Substitutions in a nanobody modelled against ribonuclease VapC

Target, ribonuclease VapC from Actinomycetota (possibly a single domain): MRVLVDTSVWSLALRRKHDVESQAVKLLTEYIESGEQVFVIGIILQEILSGVTSIKLFNQLIDHLAAFPIIDLYENDFIEAARLRNTCKKQGIQIGTIDALIAAVCIKHDLPLLSLDEAFKAIANFLPLQLISADS

Starting nanobody (VHH): QVQLQESGGGLVQAGGSLRLSCAVSGITGNILFGYWYRQAPGKQRELVAIIYVFGSPTYADSAKGRFTISRDNTKNTVYLQMDNLKPEDTAVYYCNALTEDDDYWGQGTQVTVSS

In silico complex, binder last:
Amino acid sequence: MRVLVDTSVWSLALRRKHDVESQAVKLLTEYIESGEQVFVIGIILQEILSGVTSIKLFNQLIDHLAAFPIIDLYENDFIEAARLRNTCKKQGIQIGTIDALIAAVCIKHDLPLLSLDEAFKAIANFLPLQLISADS
Amino acid sequence: QVQLQESGGGLVQAGGSLRLSCAVSGITGNILFGYWYRQAPGKQRELVAIIYVFGSPTYADSAKGRFTISRDNTKNTVYLQMDNLKPEDTAVYYCNALTEDDDYWGQGTQVTVSS
Repeated sequence: MRVLVDTSVWSLALRRKHDVESQAVKLLTEYIESGEQVFVIGIILQEILSGVTSIKLFNQLIDHLAAFPIIDLYENDFIEAARLRNTCKKQGIQIGTIDALIAAVCIKHDLPLLSLDEAFKAIANFLPLQLISADS
Repeated sequence: QVQLQESGGGLVQAGGSLRLSCAVSGITGNILFGYWYRQAPGKQRELVAIIYVFGSPTYADSAKGRFTISRDNTKNTVYLQMDNLKPEDTAVYYCNALTEDDDYWGQGTQVTVSS
């Protein structure tokens, strides 16, 4: 199985407390342990690392995250993300530039998306974005 | 005041089992990476097991199939279950816990395996 996991899930996995149970984090863990292809993109990697203040944790996370394949982006990917964002705006859906990029990449590569961001549900109603159900 | 407390060491006969615990108190976050090292007298410290923030644990060849590292984030504790112990496992065992803020080391717990 191939899946793109966005920052919302990665960040929760890093910061979750005992009393916070997340199906998304369980799915991420299962995908990694079963050897599934878990993808990131460069901006997701940047977002994960930007919140880390410990230099030792920062470096350890770099080493650990290097095991996950990164999808390379080119000029057309950013153009298509902008087109997607404009399309969403015409439908009355406000999404950020990073969410638009993630959605465009997932559509282009036919990749299911695991995310906690509800904005993607609205996109999936009218574009061929595949979402993994993480109801909990 | 962050404190790391190792426990569970002691004297055991060959073939026996011990469970080491590494509890970290005084932190605001979670243990993200956990490590167990050991050092026998006159030898260099060696890595035994790693538990990562994501994915399956890694074990040294000497530990594979006999030792199991685990984590309970509700207690901020890392465990090392050691089964089928051999005299060669005799060492001081050290825990290293990497949290969101910093890493912490224990003072070590002695494990002695008699024949």

The site on the target comprised a helical surface, including Trp10, Ala13, Leu14, Leu28, Ile32, Lys56, Leu57, Gln60, Leu61 and His64, and loops at Arg15–Asp19 and Gly51–Ser54. All structures and changes in binding came from prediction, and none was measured in the laboratory. Each design was compared with its parent, the best design up to that point. Numbering is sequential along each chain and follows no antibody scheme; residues belong to the nanobody unless assigned to the target.

1. Gly29→Leu + Tyr52→Ser + Glu100→Asp gave a far better predicted binder, which became the parent. In CDR1, Leu29 brushed target Arg16, where glycine had made no steady contact. In CDR2, Ser52 only grazed target His64, against which tyrosine had rested, and in CDR3, Asp100 stayed loosely near target Arg15 and Leu57. Tyr35 and Phe54 gained packing against target Gln60 and Thr29, respectively, although Phe54 lost a backbone hydrogen bond to target His64. These modest shifts did not readily explain so large a gain.

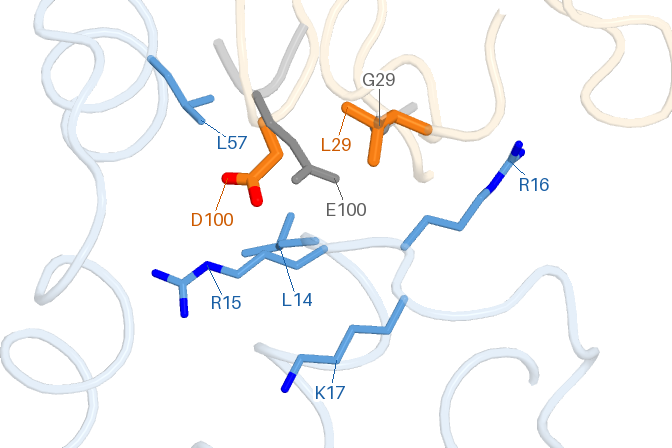
Glu100→Asp and Gly29→Leu near target Leu14, Arg15, Arg16, Lys17 and Leu57, with old side chains in gray, new ones in orange and target residues in blue. Throughout, dashed lines are the polar contacts of just the one model drawn; only those that persist from model to model count as bonds in the text.

2. Phe33→Ser + Ile50→Phe + Ser52→Gly was strongly disfavored by the calculation, and no reliable complex emerged. In the parent, Phe33 of CDR1 lay against target Leu57, Gln60, Leu61 and His64, while the two CDR2 residues touched the target only lightly. Replacing a broad nonpolar ring with a small hydroxyl side chain was the likeliest cause, though this design did not isolate it.

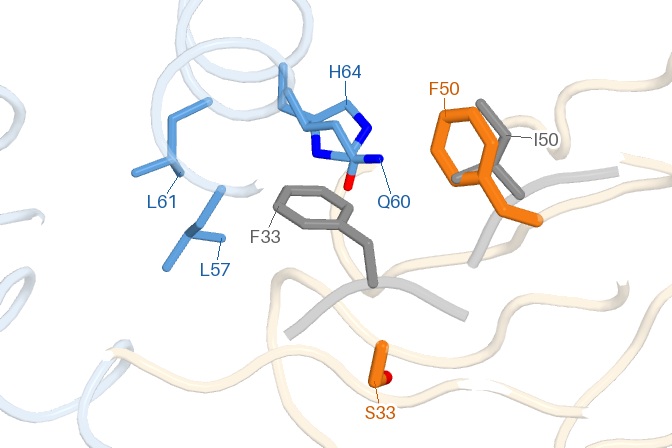
Phe33→Ser and Ile50→Phe with target Leu57, Gln60, Leu61 and His64.

3. Leu32→Ile + Ser56→Met + Asp101→Asn yielded a better predicted binder and replaced the parent. Ile32 of CDR1 kept leucine's contacts with target Leu14 and Leu57, and position 101 in CDR3 had no steady partner before or after. The clearest change was in CDR2, where serine had just reached target Ile32 and the longer, nonpolar Met56 lay against both that residue and target His64. This added burial may have helped, but the three contributions could not be separated.

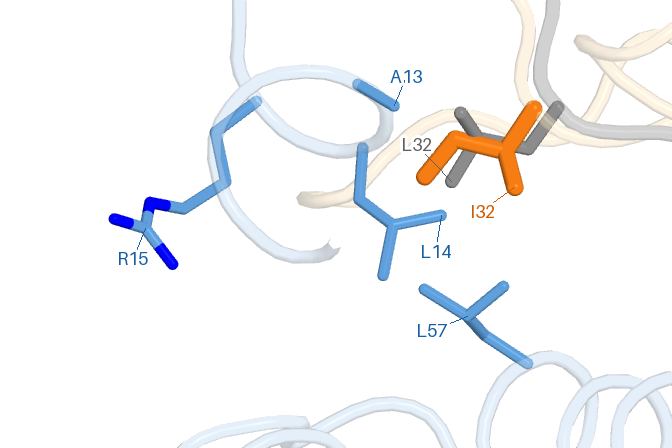
Leu32→Ile beside target Ala13, Leu14, Arg15 and Leu57.

4. Asp103→Glu left predicted binding essentially unchanged, and aspartate was retained. Both acids formed a salt bridge from CDR3 to target Lys56, and the longer glutamate also rested against the lysine. A carboxylate of either length apparently served this exposed positive charge.

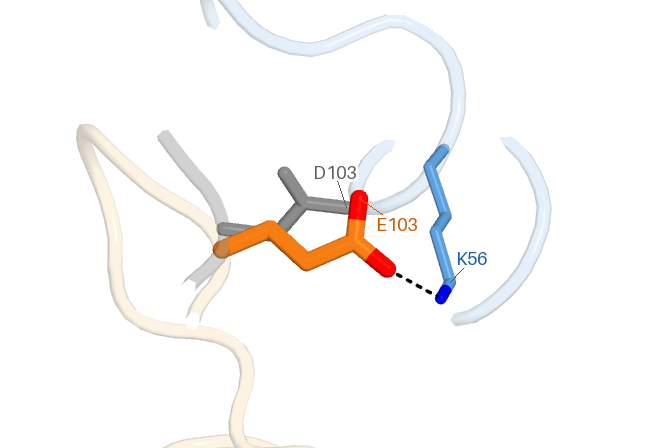
Asp103→Glu opposite target Lys56.

5. With Leu29→Trp + Val53→Glu + Asp103→Ser, the nanobody was a much poorer predicted binder and could not be placed with confidence. Leu29 had skirted the target's Arg15–His18 loop, and Val53 of CDR2 had sat lightly by target Ala13, Leu14 and Arg16. The substitutions added bulk at the loop, put a charge near nonpolar side chains and removed the acid paired with target Lys56. Any of these could have contributed.

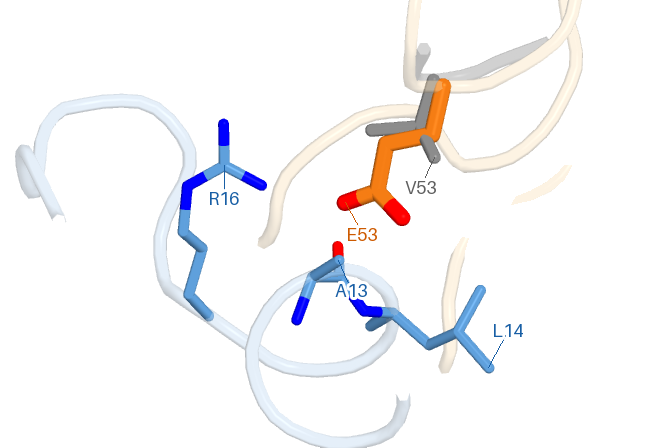
Val53→Glu, laid onto the parent's pose, near target Ala13, Leu14 and Arg16.

6. The calculation disfavored Ser52→Thr. Threonine pressed against target His64 more closely than serine had, but Met56 lost its contact with the same histidine. A backbone hydrogen bond to target His18 also passed from Ile27 to the framework residue Asn73. The extra methyl group may have disturbed the fit of CDR2, so that one contact was gained at the expense of another.

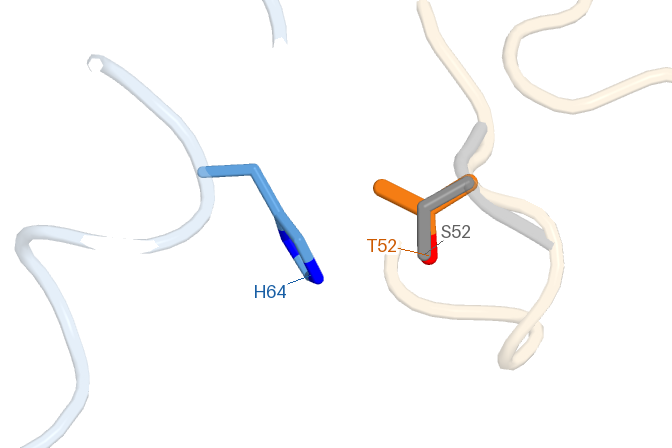
Ser52→Thr next to target His64.

7. Thr99→Ile was favored by the calculation and was carried forward in the new parent. In CDR3, threonine had grazed target Leu57, whereas isoleucine made no steady target contact. The gains lay elsewhere: Leu29 settled against target Arg16, Asn101 hydrogen-bonded to the backbone of target Gly51, and Asn73 replaced Ile27 as a partner of target His18. The benefit was therefore probably indirect, perhaps arising from the conformation of CDR3.

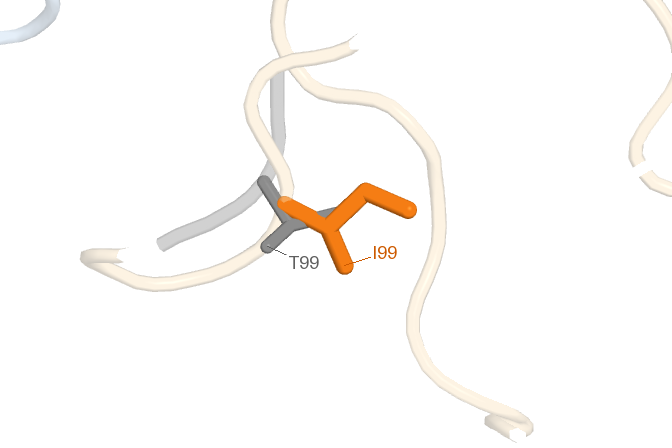
Thr99→Ile, with no target residue close enough to be drawn.

8. Phe33→Arg alone produced a far poorer predicted binder, with no dependable binding mode. The phenyl ring had covered target Leu57 and Leu61 along with Gln60 and His64. Arginine is also large, but flexible and charged, and presumably could not be buried against these leucines. Together with design 2, this suggested that the position needed nonpolar character as well as size.

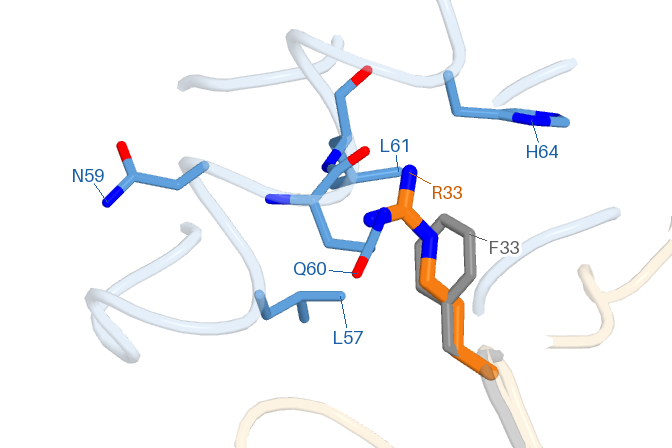
Phe33→Arg, laid onto the parent's pose, with target Leu57, Asn59, Gln60, Leu61 and His64.

9. Leu98→Tyr was heavily disfavored by the calculation. Tyrosine occupied the same CDR3 position against target Lys56 and Leu57, but the salt bridge from Asp103 to that lysine disappeared, as did the contact of Phe54 with target His64. The larger, rigid ring may have shifted the nanobody enough to disrupt both nearby and distant interactions.

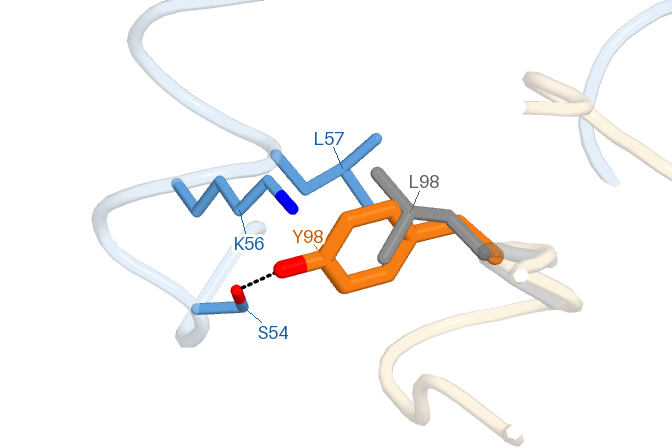
Leu98→Tyr beside target Ser54, Lys56 and Leu57.

10. Met56→Ile made little difference to predicted binding, and the parent stood. Like methionine, isoleucine lay against target Ile32 and His64. This edge of the site seemed to accept a medium-sized nonpolar side chain, whether branched or not.

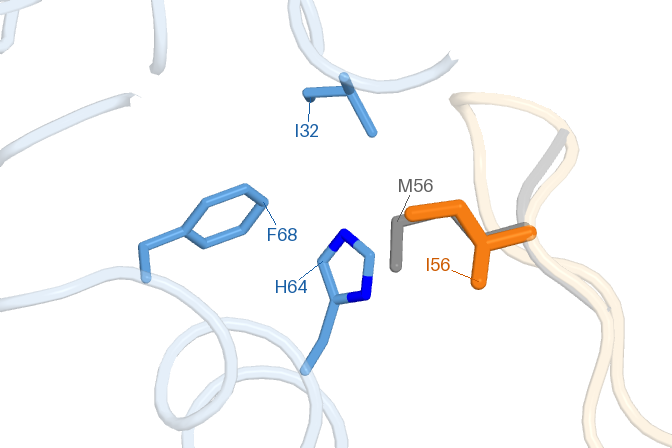
Met56→Ile near target Ile32, His64 and Phe68.

11. Asn101→Glu was neither favored nor disfavored by the calculation and was not adopted. Asparagine had hydrogen-bonded to the backbone of target Gly51 and Thr53. Glutamate instead bonded to the backbone of target Thr53 and Ser54 and to the threonine side chain, while staying against target Val52. Ser52 and Asp103 gained packing, and Leu29 lost its hold on target Arg16. The target loop apparently offered alternative partners for polar groups.

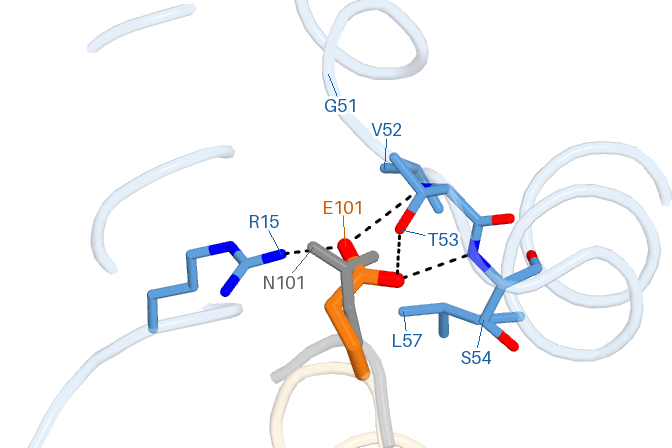
Asn101→Glu with target Arg15, Gly51, Val52, Thr53, Ser54 and Leu57.

12. Tyr35→Glu + Leu98→Glu + Asp100→Lys resulted in a much poorer predicted binder, for which no trustworthy complex was obtained. In the parent, Tyr35 of CDR1 lay along target Lys56 and Gln60 and hydrogen-bonded to the glutamine, Leu98 covered target Lys56 and Leu57, and Asp100 formed a salt bridge with target Arg15. Two packing side chains thus became acids, and a positive charge replaced the arginine's partner. Lost burial and repulsion were both plausible causes.

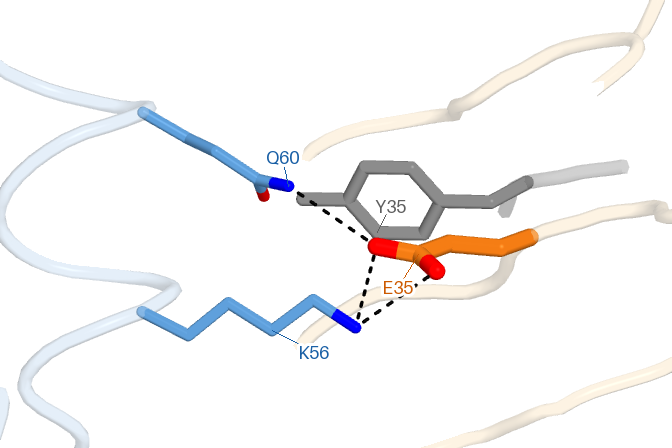
Tyr35→Glu facing target Lys56 and Gln60.

13. The calculation strongly disfavored Ile32→Leu + Ser52→Gln + Phe54→Lys, and the binding orientation became uncertain. Phe54 of CDR2 had filled a largely hydrophobic pocket formed by target Trp10, Ala13, Leu28, Thr29, Ile32 and His64, where a lysine charge would be costly to bury. Leucine at nanobody position 32 had been accommodated in earlier designs, making it a less likely cause, but crowding of target His64 by Gln52 could not be excluded.

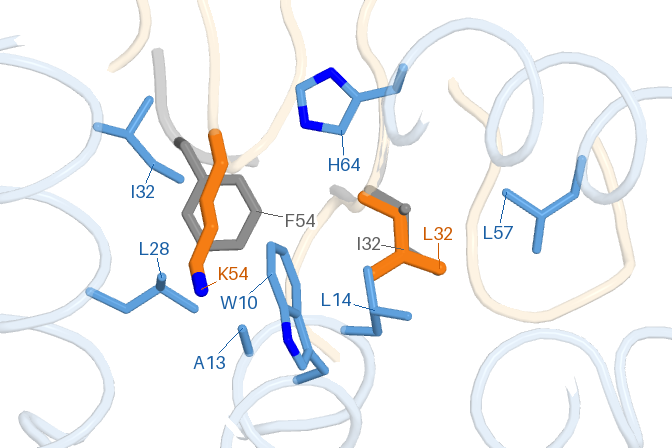
Phe54→Lys and Ile32→Leu, laid onto the parent's pose, among target Trp10, Ala13, Leu14, Leu28, Ile32, Leu57 and His64.

14. Leu29→Tyr + Phe54→Leu + Asn101→Gln performed about as well as the parent in the calculation and was not kept. Leu54 filled less of the pocket but still met target Trp10, Leu28 and Ile32. Tyr29 lay against target Arg15 and Lys17 instead of Arg16, and Gln101 extended its hydrogen bonding to target Ser54. Asn30, Asn73 and Asn76 lost contacts, while Ile27, Thr28 and Met56 gained others. A smaller hydrophobic residue in the pocket thus appeared tolerable, at least in this combination.

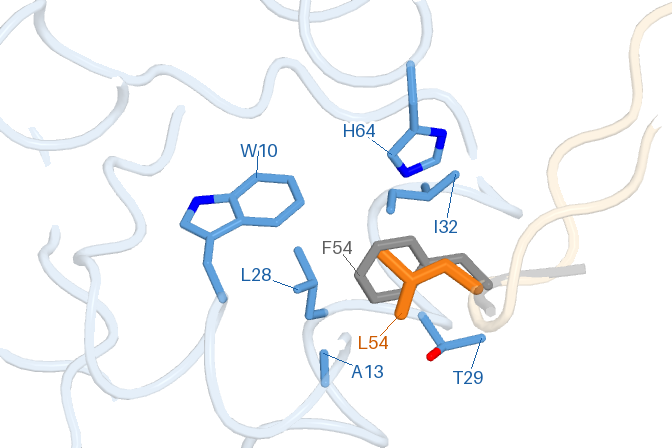
Phe54→Leu with target Trp10, Ala13, Leu28, Thr29, Ile32 and His64.

15. Thr28→His + Asn30→Phe + Met56→Tyr made a far poorer predicted binder. The main-chain hydrogen bonds from CDR1 positions 28 and 30 to target His18 and Arg16 survived. However, Phe30 could not reproduce asparagine's side-chain bond to the backbone of target Ala13, and Leu29 lost its packing against target Arg16. Tyr56 made no steady contact, giving up methionine's coverage of target Ile32 and His64. Losses in either CDR could have outweighed the few new contacts.

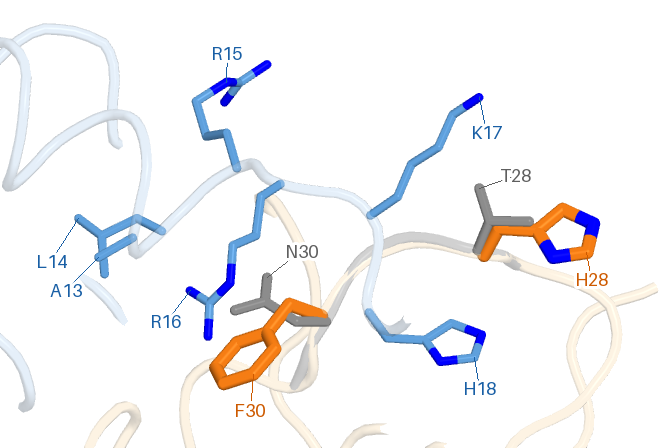
Asn30→Phe and Thr28→His along target residues Ala13 to His18.

16. Ile32→Val + Phe33→Leu + Phe54→Trp was also strongly disfavored by the calculation. The smaller Val32 and Leu33 no longer reached target Leu14 and Leu61, respectively. Trp54 contacted both, extended to target Ile48 and Leu65 and hydrogen-bonded to the backbone of target Trp10, but left target Ile32 and His64. Asn101 lost its contacts with target Gly51 and Val52. Deeper insertion of one large ring apparently did not compensate for thinner CDR1 packing, and may itself have strained the fit.

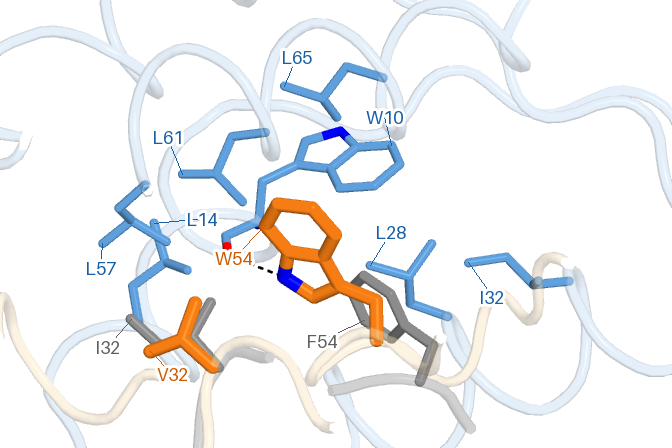
Phe54→Trp and Ile32→Val among target Trp10, Leu14, Leu28, Ile32, Leu57, Leu61 and Leu65.

17. Leu29→Ser + Met56→Ile + Asp103→Glu gave a poorer predicted binder. Ile56 and Glu103 preserved the parent's contacts at those positions, and each had been neutral alone (designs 10 and 4). Suspicion therefore fell on Ser29, which only skimmed the target loop where leucine had rested against Arg16. Asn30 also lost its packing, and Asn73 its hydrogen bond, with target His18, suggesting a looser hold on that loop.

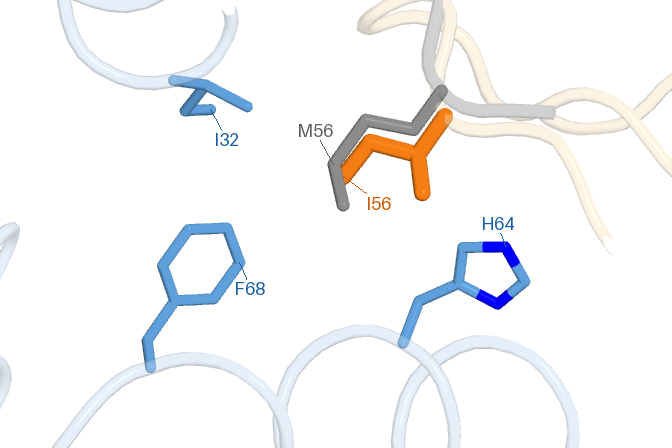
Met56→Ile shown with target Ile32, His64 and Phe68.

The best design overall was design 7, a far better predicted binder than the starting nanobody, with a confidently modelled interface. It carried Gly29→Leu + Leu32→Ile + Tyr52→Ser + Ser56→Met + Thr99→Ile + Glu100→Asp + Asp101→Asn.

Final sequence: QVQLQESGGGLVQAGGSLRLSCAVSGITLNIIFGYWYRQAPGKQRELVAIISVFGMPTYADSAKGRFTISRDNTKNTVYLQMDNLKPEDTAVYYCNALIDNDDYWGQGTQVTVSS

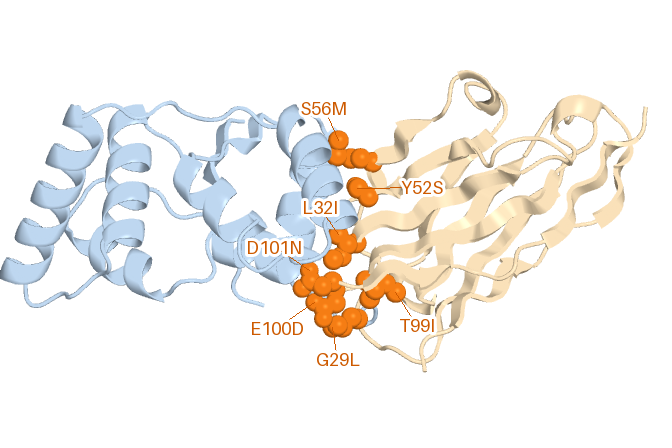
The final complex, with the target in pale blue, the nanobody in pale orange and side chains that differ from the start as orange spheres.

Overall, the predictions favored a nonpolar core on the target's helices: Phe33 over target Leu57 and Leu61, phenylalanine or possibly leucine at position 54 in the pocket by target Trp10, and Ile32 and Leu98 flanking target Leu57. Methionine or isoleucine suited position 56, serine was preferred to threonine at 52, and Ile99 helped without steady contact.

Around this core, the favored designs paired Asp100 with target Arg15, an acid at 103 with target Lys56, and Tyr35 with target Gln60. A hydrogen-bonding side chain at 101 engaged the target's Gly51–Ser54 loop, while the main chain of Thr28 and Asn30, supported by a sizeable residue at 29, held the target's Arg16–His18 segment.

The clearest substitutions to avoid in the predictions were arginine at 33 and tyrosine at 98. Combinations that put charge into the nonpolar core, shrank positions 32 and 33, removed the acids, or placed aromatic rings at 30 and 56 were also disfavored, although their individual effects remained unresolved.